User: A tryptophan sits among the loops of a site on a bacterial lysophospholipase L1-like esterase. What does a 94-residue minibinder need to fit there?

The target is: MTKNRNFFKNAFICLTLSLALNQTNHASQADTNKPLLVIGASYSDGSTPFNDALVAPLGGVSVGLGTYLSLGNALVKNPRLAGYVVNEAQAGATTFDRLACNPNPSCTSGTWQGYDKQLTKALARVTIPGTTTTTAKFVVITIGNDCLHSDAFGVPQNQSQPCSITEMNNYIDRLIAVGQRILNLGLTPIFDIYPDYHALNLPFAAQAFGLNWIIDQHSYNTLRQLHRSRIKAALAQAVVLDMWAGFEHVGDGLHPNDKTSRKAAEKIAKYIQQAH

The starting binder is: MSEELREALEEAREALEELVDGDEDAIARALEALEKIQMNMGELEGAEKLPGHVHFRVSFLRFAEKLHAEGKPIPAMEVNKRMMRALSKRLERF

The predicted pose of the binder on its target:
């Protein structure tokens, strides 16, 4: 807001002046009119039966899981945002690259792109050709599949055990590295926080997705706490939003329902509008 | 695109639609066809985000096939039918 901040130096005249300034403040539009980059996994990657082709003008159509309104699609529909949503998130992604056709030993094609590659692809879609100039200001980074379940832990798919604390911290290190890369480019990363464990039904989700194991409550809460605390400590200039507060799943025990995705998009959009 | 992949795409769409309509004998055909797509996915243009969607349907169908063969109920089938319907529709693009 705003030189927005300087115009608030004199409290006595703020009532009549604030009405006039709100009518004429063009600076507040700039960030909501810029492309919004989205990287992540299935919470952000979404093609629903209602998927809007408007997401596609800057890239291919997102396939997603096709059964819920993703955060990426909810951001497209949010009326505070006028820019394009550039969504490179991939359902099933971890922060590192891996093969998607596990457990077939002959598989040499089809990769889940890790977050660093997703960021590179998203930046390429908003960079003026032949330059390093970008039109984006914010990058939304949502939680990955790292450490959540058996199919998220390396290749081949047949992992024998859940993440250790060291492996959880390696995952968070990769998130911090991506966040720092965003900051070094002059952009602002916006991270989420894992939803409350009790808002999910992970045992049911394991059945729905055919998983050999899924993270238990204690390990989930440990991962959730490490994710939030380490990102805040390492990246003072990053934004960490509790956008999944009040999370309700779509019926599969894991992914957000429409209301949940819309509320998360609203929190992000409000932040962008107000942060200037 | 190879003839093998074209045939797998057609069989996957057909088997997924039969399964969505309640024909659980289509589980094995859907699984076989999706596994073939999974192995040949590099031949598909514009499919860079498809691997996860196929992967998790294959993973579910393996559990479902085992339970079906044993005559047991298949938990999470109704939520998976929605995902299978979406996948079948997506595969029509190829």
């Amino acid at each position: 807001m705003t030189k927005n901040r300087n115009f608030f130096k004199n409290a006595f005249i703020c009532l009549t002046l604030s009405l006039a300034l709100n009518q004429t403040n063009h600076a507040s539009q700039a960030d909501t009119n810029k492309p919004l980059l989205v990287i992540g996994a299935s919470y952000s990657d979404g093609s629903t039966p209602f998927n809007d082709a408007l997401v596609a003008p800057l890239g291919g159509v997102s396939v997603g899981l096709g059964t819920y309104l993703s955060l990426g699609n909810a951001l497209v529909k949010n009326p505070r945002l006028a820019g394009y949503v550039v969504n490179e998130a991939q359902a099933g992604a971890t922060t590192f690259d891996r093969l998607a056709c596990n457990p077939n030993p002959s598989c040499t094609s089809g990769t889940w792109q890790g977050y660093d590659k997703q960021l590179t692809k998203a930046l390429a879609r908003v960079t003026i050709p032949g330059t390093t100039t970008t039109t984006a200001k914010f990058v939304v980074i949502t939680i990955g599949n790292d450490c959540l379940h058996s199919d998220a832990f390396g290749v081949p798919q047949n992992q024998s055990q859940p993440c250790s604390i060291t492996e959880m911290n390696n995952y968070i290190d990769r998130l911090i590295a991506v966040g720092q890369r965003i900051l070094n480019l002059g952009l602002t990363p916006i991270f989420d926080i894992y939803p409350d464990y009790h808002a999910l039904n992970l045992p049911f989700a394991a059945q729905a997705f055919g998983l050999n194991w899924i993270i238990d409550q204690h390990s989930y809460n440990t991962l959730r706490q490490l994710h939030r605390s380490r990102i805040k400590a390492a990246l003072a200039q990053a934004v960490v939003l509790d956008m999944w507060a009040g999370f309700e799943h779509v019926g599969d025990g894991l992914h957000p329902n429409d209301k949940t995705s819309r509320k998360a998009a609203e929190k992000i959009a409000k932040y962008i509008q107000q942060a200037h | 695109m190879s003839e093998e992949l074209r045939e797998a795409l057609e069989e996957a769409r057909e088997a997924l639609e039969e399964l969505v309509d309640g024909d659980e004998d289509a589980i094995a055909r859907a699984l076989e066809a999706l596994e073939k797509i999974q192995m040949n996915m590099g031949e598909l243009e514009g499919a860079e985000k498809l691997p996860g969607h196929v992967h998790f349907r294959v993973s579910f169908l393996r559990f479902a096939e085992k339970l079906h063969a044993e005559g047991k109920p298949i938990p999470a089938m109704e939520v998976n039918k929605r995902m299978m319907r979406a996948l079948s529709k997506r595969l029509e693009r190829f």

Model: Every structure and effect discussed here is predicted, and none is measured. Each mutant is compared with the template, the best design so far.

User: Binder loop residue K49 forms a salt bridge with target D45, hydrogen-bonds to the N87 and A89 backbones, and touches E88 and Q90. Does K49->Q improve binding over the template?

Model: No, predicted binding declines, so K49 stays. The mutant has no reliable modelled placement, but losing the positive charge beside target D45 is a plausible cause.

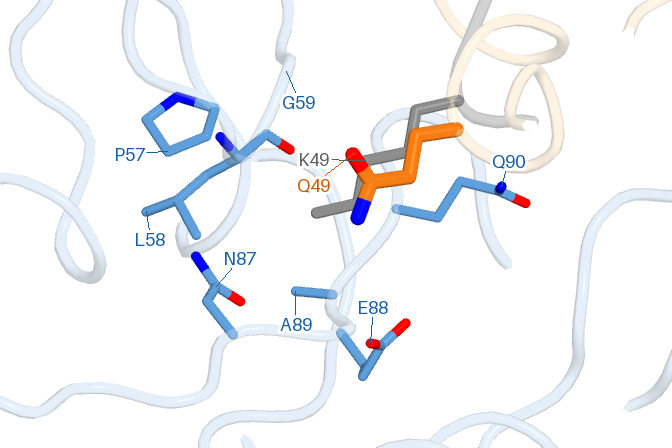
Binder K49->Q, old side chain gray and new orange, with target residues including N87, E88, A89 and Q90 in blue. Here and below, any dashes link polar atoms that lie close in one sampled model; the text counts only contacts that most of the models share.

User: Binder A76, also in a loop, rests against target F204 and A208. Would one expect A76->G to bind less well?

Model: Yes, weaker binding is expected. Glycine only grazes those residues, suggesting that alanine's methyl group supplies useful packing or steadies the loop.

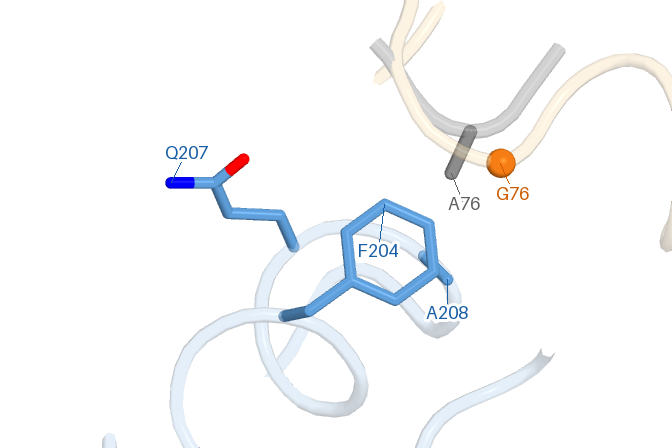
Binder A76->G with target F204, Q207 and A208.

User: M84, in binder helix 4, has no lasting target contact. Does M84->F hurt or help?

Model: It is predicted to help, and this mutant becomes the template. F84 makes no lasting contact either. Binder M39 gains packing against target S106 and C107, but the contacts offer no clear explanation.

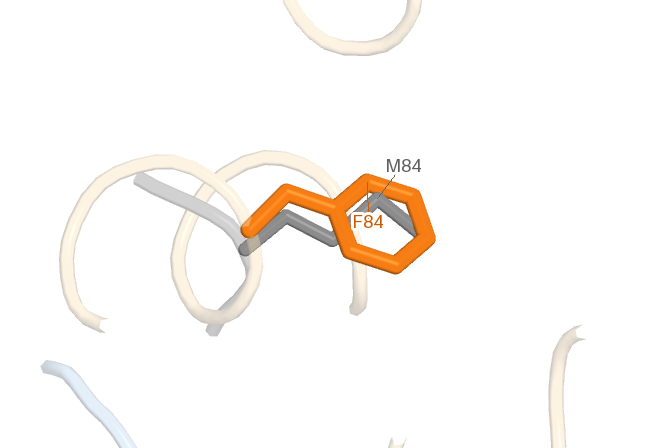
Binder M84->F, with no target residue near enough to draw.

User: Binder H53 in helix 3 hydrogen-bonds to the target's G64 backbone, binder A76 touches target F204, Q207 and A208, and binder R90 in helix 4 touches target V63. Is binding diminished by H53->A, A76->N and R90->M together?

Model: Yes, greatly diminished in the prediction, so the template stands. No dependable arrangement emerges. Asparagine may suit the largely nonpolar patch poorly, but no single mutation can be blamed.

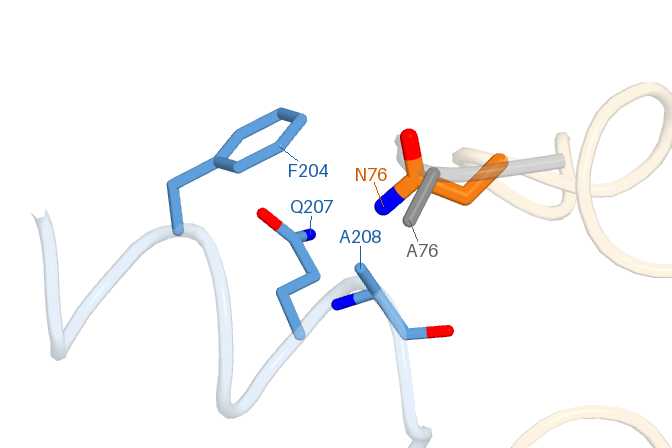
Binder A76->N with target F204, Q207 and A208.

User: H55, in binder helix 3, hydrogen-bonds to target D151 and the A100 backbone, and lies against N102 and W112. Does H55->M improve on the template?

Model: No, predicted binding declines sharply. Methionine touches target W112, A152 and F153 but makes neither hydrogen bond, which probably costs more than the new packing returns.

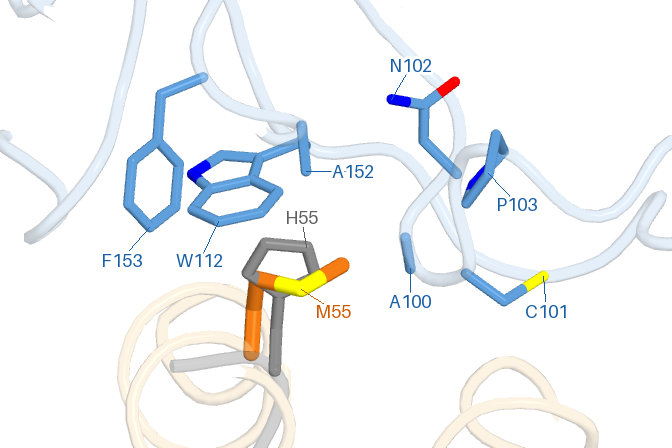
Binder H55->M with target A100, N102, W112, A152 and F153.

User: Binder F63 in helix 3 grazes target Q207 and G210, while binder M83 and A86 in helix 4 touch target F209 and G66, respectively. Would one anticipate weaker binding from F63->K, M83->R and A86->G?

Model: No, much better binding is predicted, and all three join the template. Binder K63 lies against target G210 and hydrogen-bonds to N212. Binder R83 keeps the contact with target F209 and adds a salt bridge to D252. Binder G86 has no persistent contact, while binder H53 gains a hydrogen bond to target D45. Lysine and arginine can pack with their stems while their tips reach polar partners, which may explain the gain, though no mutation is tested alone.

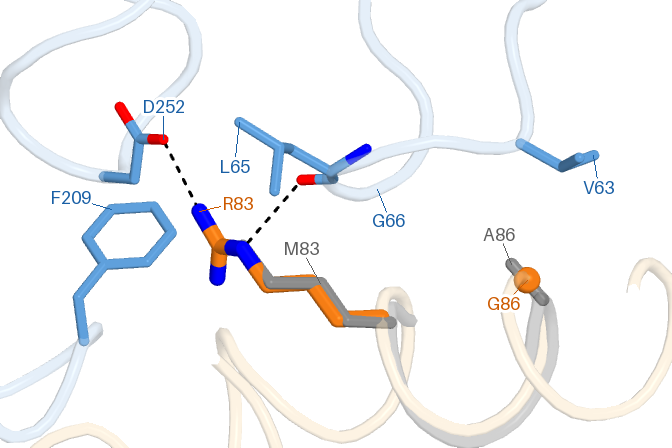
Binder M83->R and A86->G with target G66, F209 and D252.

User: Binder G52, in helix 3, just brushes target A91 and W112. Say whether G52->A hurts or helps.

Model: It hurts predicted binding badly. Alanine presses against target W112, while the hydrogen bonds from binder K49 to the target's N87 backbone and from binder H53 to target D45 disappear. Even a methyl group seems to push its neighbours out of position.

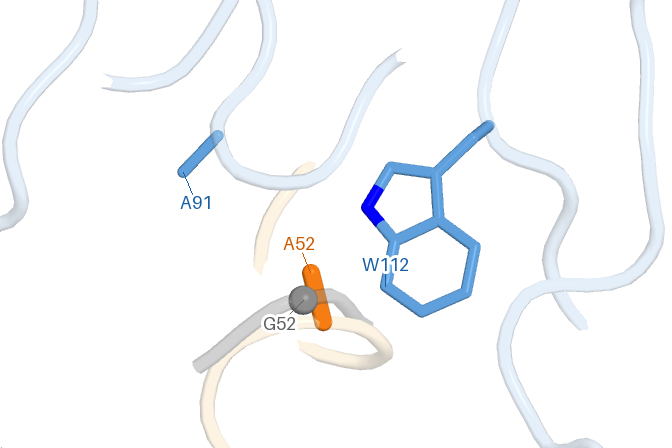
Binder G52->A with target A91 and W112.

User: Binder M39 in helix 2 touches target N104, while V58 and E65 in binder helix 3 lack stable contacts. Do M39->Q, V58->I and E65->K diminish binding?

Model: No, modelled binding is about the same, and the template is kept. The backbone of binder Q39 hydrogen-bonds to target S109, and the other two remain unengaged. One peripheral contact may simply replace another.

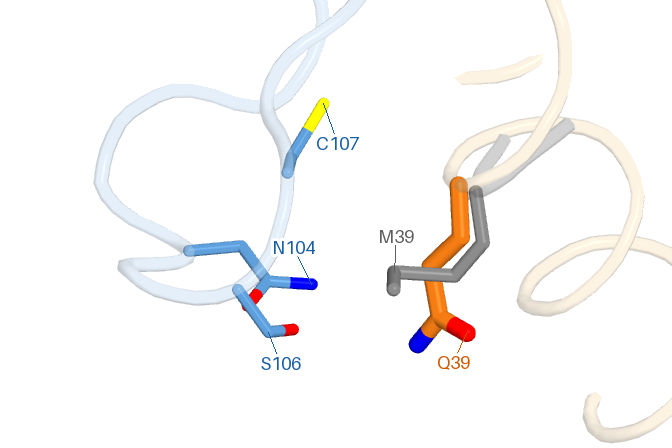
Binder M39->Q with target N104, S106 and C107.

User: Binder H53, H55 and K63 hydrogen-bond to target D45, D151 and N212, respectively. Is binding improved with H53->N, H55->F and K63->S?

Model: No, computed binding falls steeply. Binder F55 packs against target A100, C101, N102, W112 and D151, but binder N53 and S63 only skim target G64 and G210. Binder F56 also loses target L211. The extra packing apparently cannot make up for the missing hydrogen bonds.

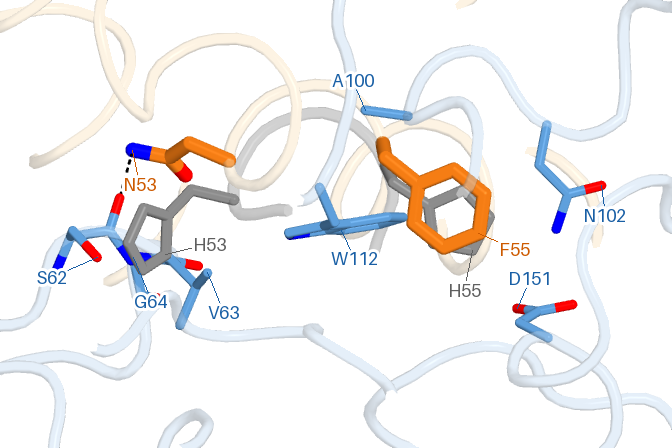
Binder H55->F and H53->N with target G64, A100, N102, W112 and D151.

User: Besides bonding to target D151, binder H55 sits against target N102 and W112. Would one expect H55->E alone to bind less well?

Model: Yes, far weaker binding is expected. Glutamate still touches target W112 but brings a negative charge close to D151, so repulsion is likely. Binder F56 also loses target H149 and L211, though it gains A91.

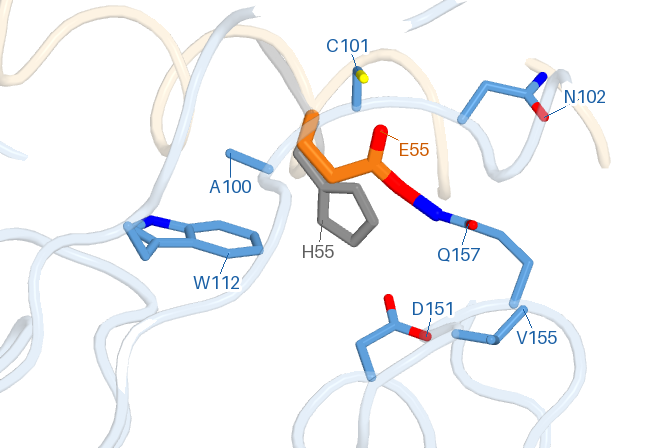
Binder H55->E with target N102, W112, D151 and Q157.

User: Binder M41, in helix 2, grazes target S109 and G110. Does M41->I hurt or help when combined with H55->F and K63->S, which replace the partners of target D151 and N212?

Model: The combination is predicted to hurt. Binder I41 grazes the same residues, and S63 has no regular contact. Binder F55 packs broadly and its backbone bonds to target N102, but the D151 hydrogen bond is gone, as is that between binder H53 and target D45. New bonds from binder R82 and R90 to the target's V250 and G46 backbones may soften the loss.

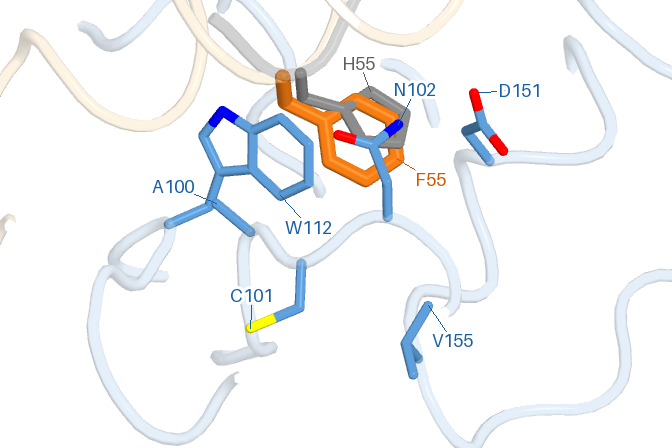
Binder H55->F with target A100, C101, N102, W112 and D151.

User: Binder Q38, in helix 2, touches target C101 and bonds to the N102 backbone. Binder H55 bonds to target D151, and binder A76 meets target F204 and A208. Is binding diminished by Q38->A, H55->W and A76->S?

Model: Yes, predicted binding is diminished. Binder A38 hardly reaches target C101. Binder W55 touches target C101 and W112 and bonds to the A100 backbone instead of D151. Binder S76 bonds to target Q207 but leaves F204. Any of these exchanges could contribute.

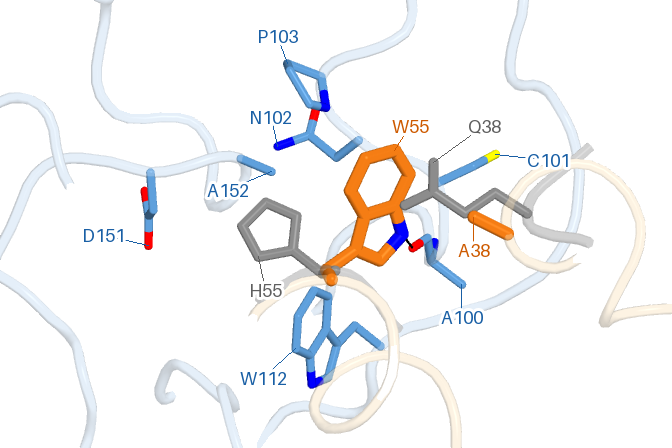
Binder H55->W and Q38->A with target A100, C101, N102, W112 and D151.

User: Binder V58 has no stable target contact. Does V58->L improve on the template?

Model: No, predicted binding is on a par, and valine stays. Leucine is equally unengaged. The hydrogen bond from binder H53 to target D45 disappears, suggesting that it is dispensable.

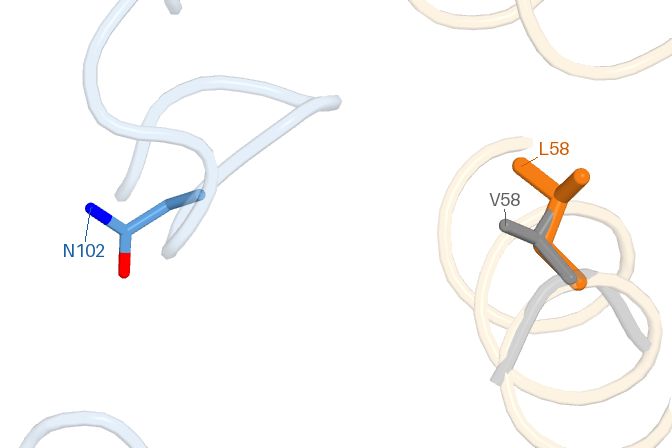
Binder V58->L with target N102.

User: Binder K49 pairs with target D45, binder S59 in helix 3 bonds to the target's F209 and G210 backbones, and binder R82 in helix 4 touches target T67. Would one anticipate weaker binding with K49->W, S59->E and R82->D?

Model: Yes, much weaker binding is predicted. Binder W49 rests on target S47 without lysine's salt bridge or backbone bonds, and binder E59 approaches the like-charged target D151. Both plausibly outweigh the new hydrogen bonds from binder D82 to target T67, though their effects cannot be separated.

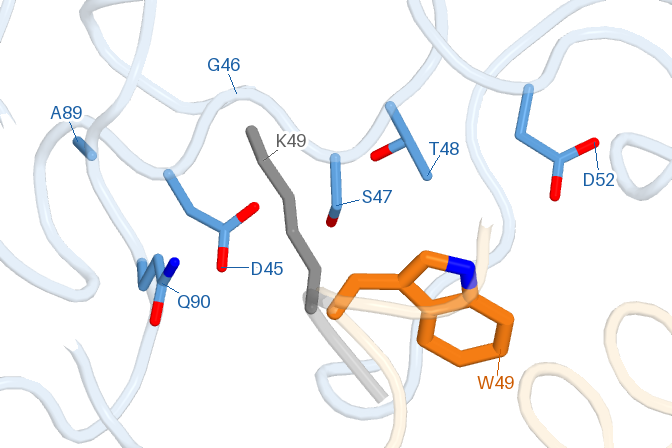
Binder K49->W with target D45, S47, A89 and Q90.

User: Which design comes out best overall?

Model: The one carrying F63->K, M83->R, M84->F and A86->G, which has a confidently modelled interface and is predicted to bind far better than the start.

Its sequence is: MSEELREALEEAREALEELVDGDEDAIARALEALEKIQMNMGELEGAEKLPGHVHFRVSFLRKAEKLHAEGKPIPAMEVNKRRFRGLSKRLERF

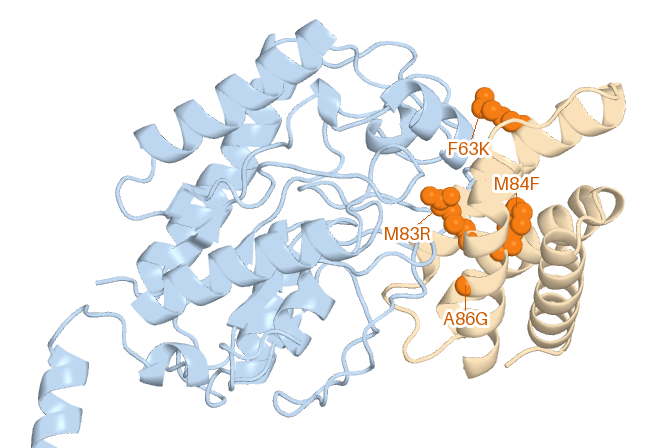
The final complex, target pale blue and binder pale orange, with side chains that differ from the start as orange spheres.

User: What does this target want from a binder?

Model: The predictions favor close packing around target W112, with hydrogen-bond donors or positive charges facing the site's aspartates. Binder F56, never mutated, nestles among target W112, H149, F209 and L211. Around it, single mutations support lysine at binder position 49 for target D45, glycine at binder 52 where room seems scarce, histidine at binder 55 for target D151, and alanine at binder 76 against target F204 and A208.

Binder K63 and R83, reaching target N212 and D252, are favored as a set with binder G86. Binder F84 helps for unclear reasons, and conservative changes at 58 matter little. The predictions argue against acidic side chains near target D151, added bulk at binder 52, and trading the polar contacts of binder K49 or H55 for hydrophobic packing.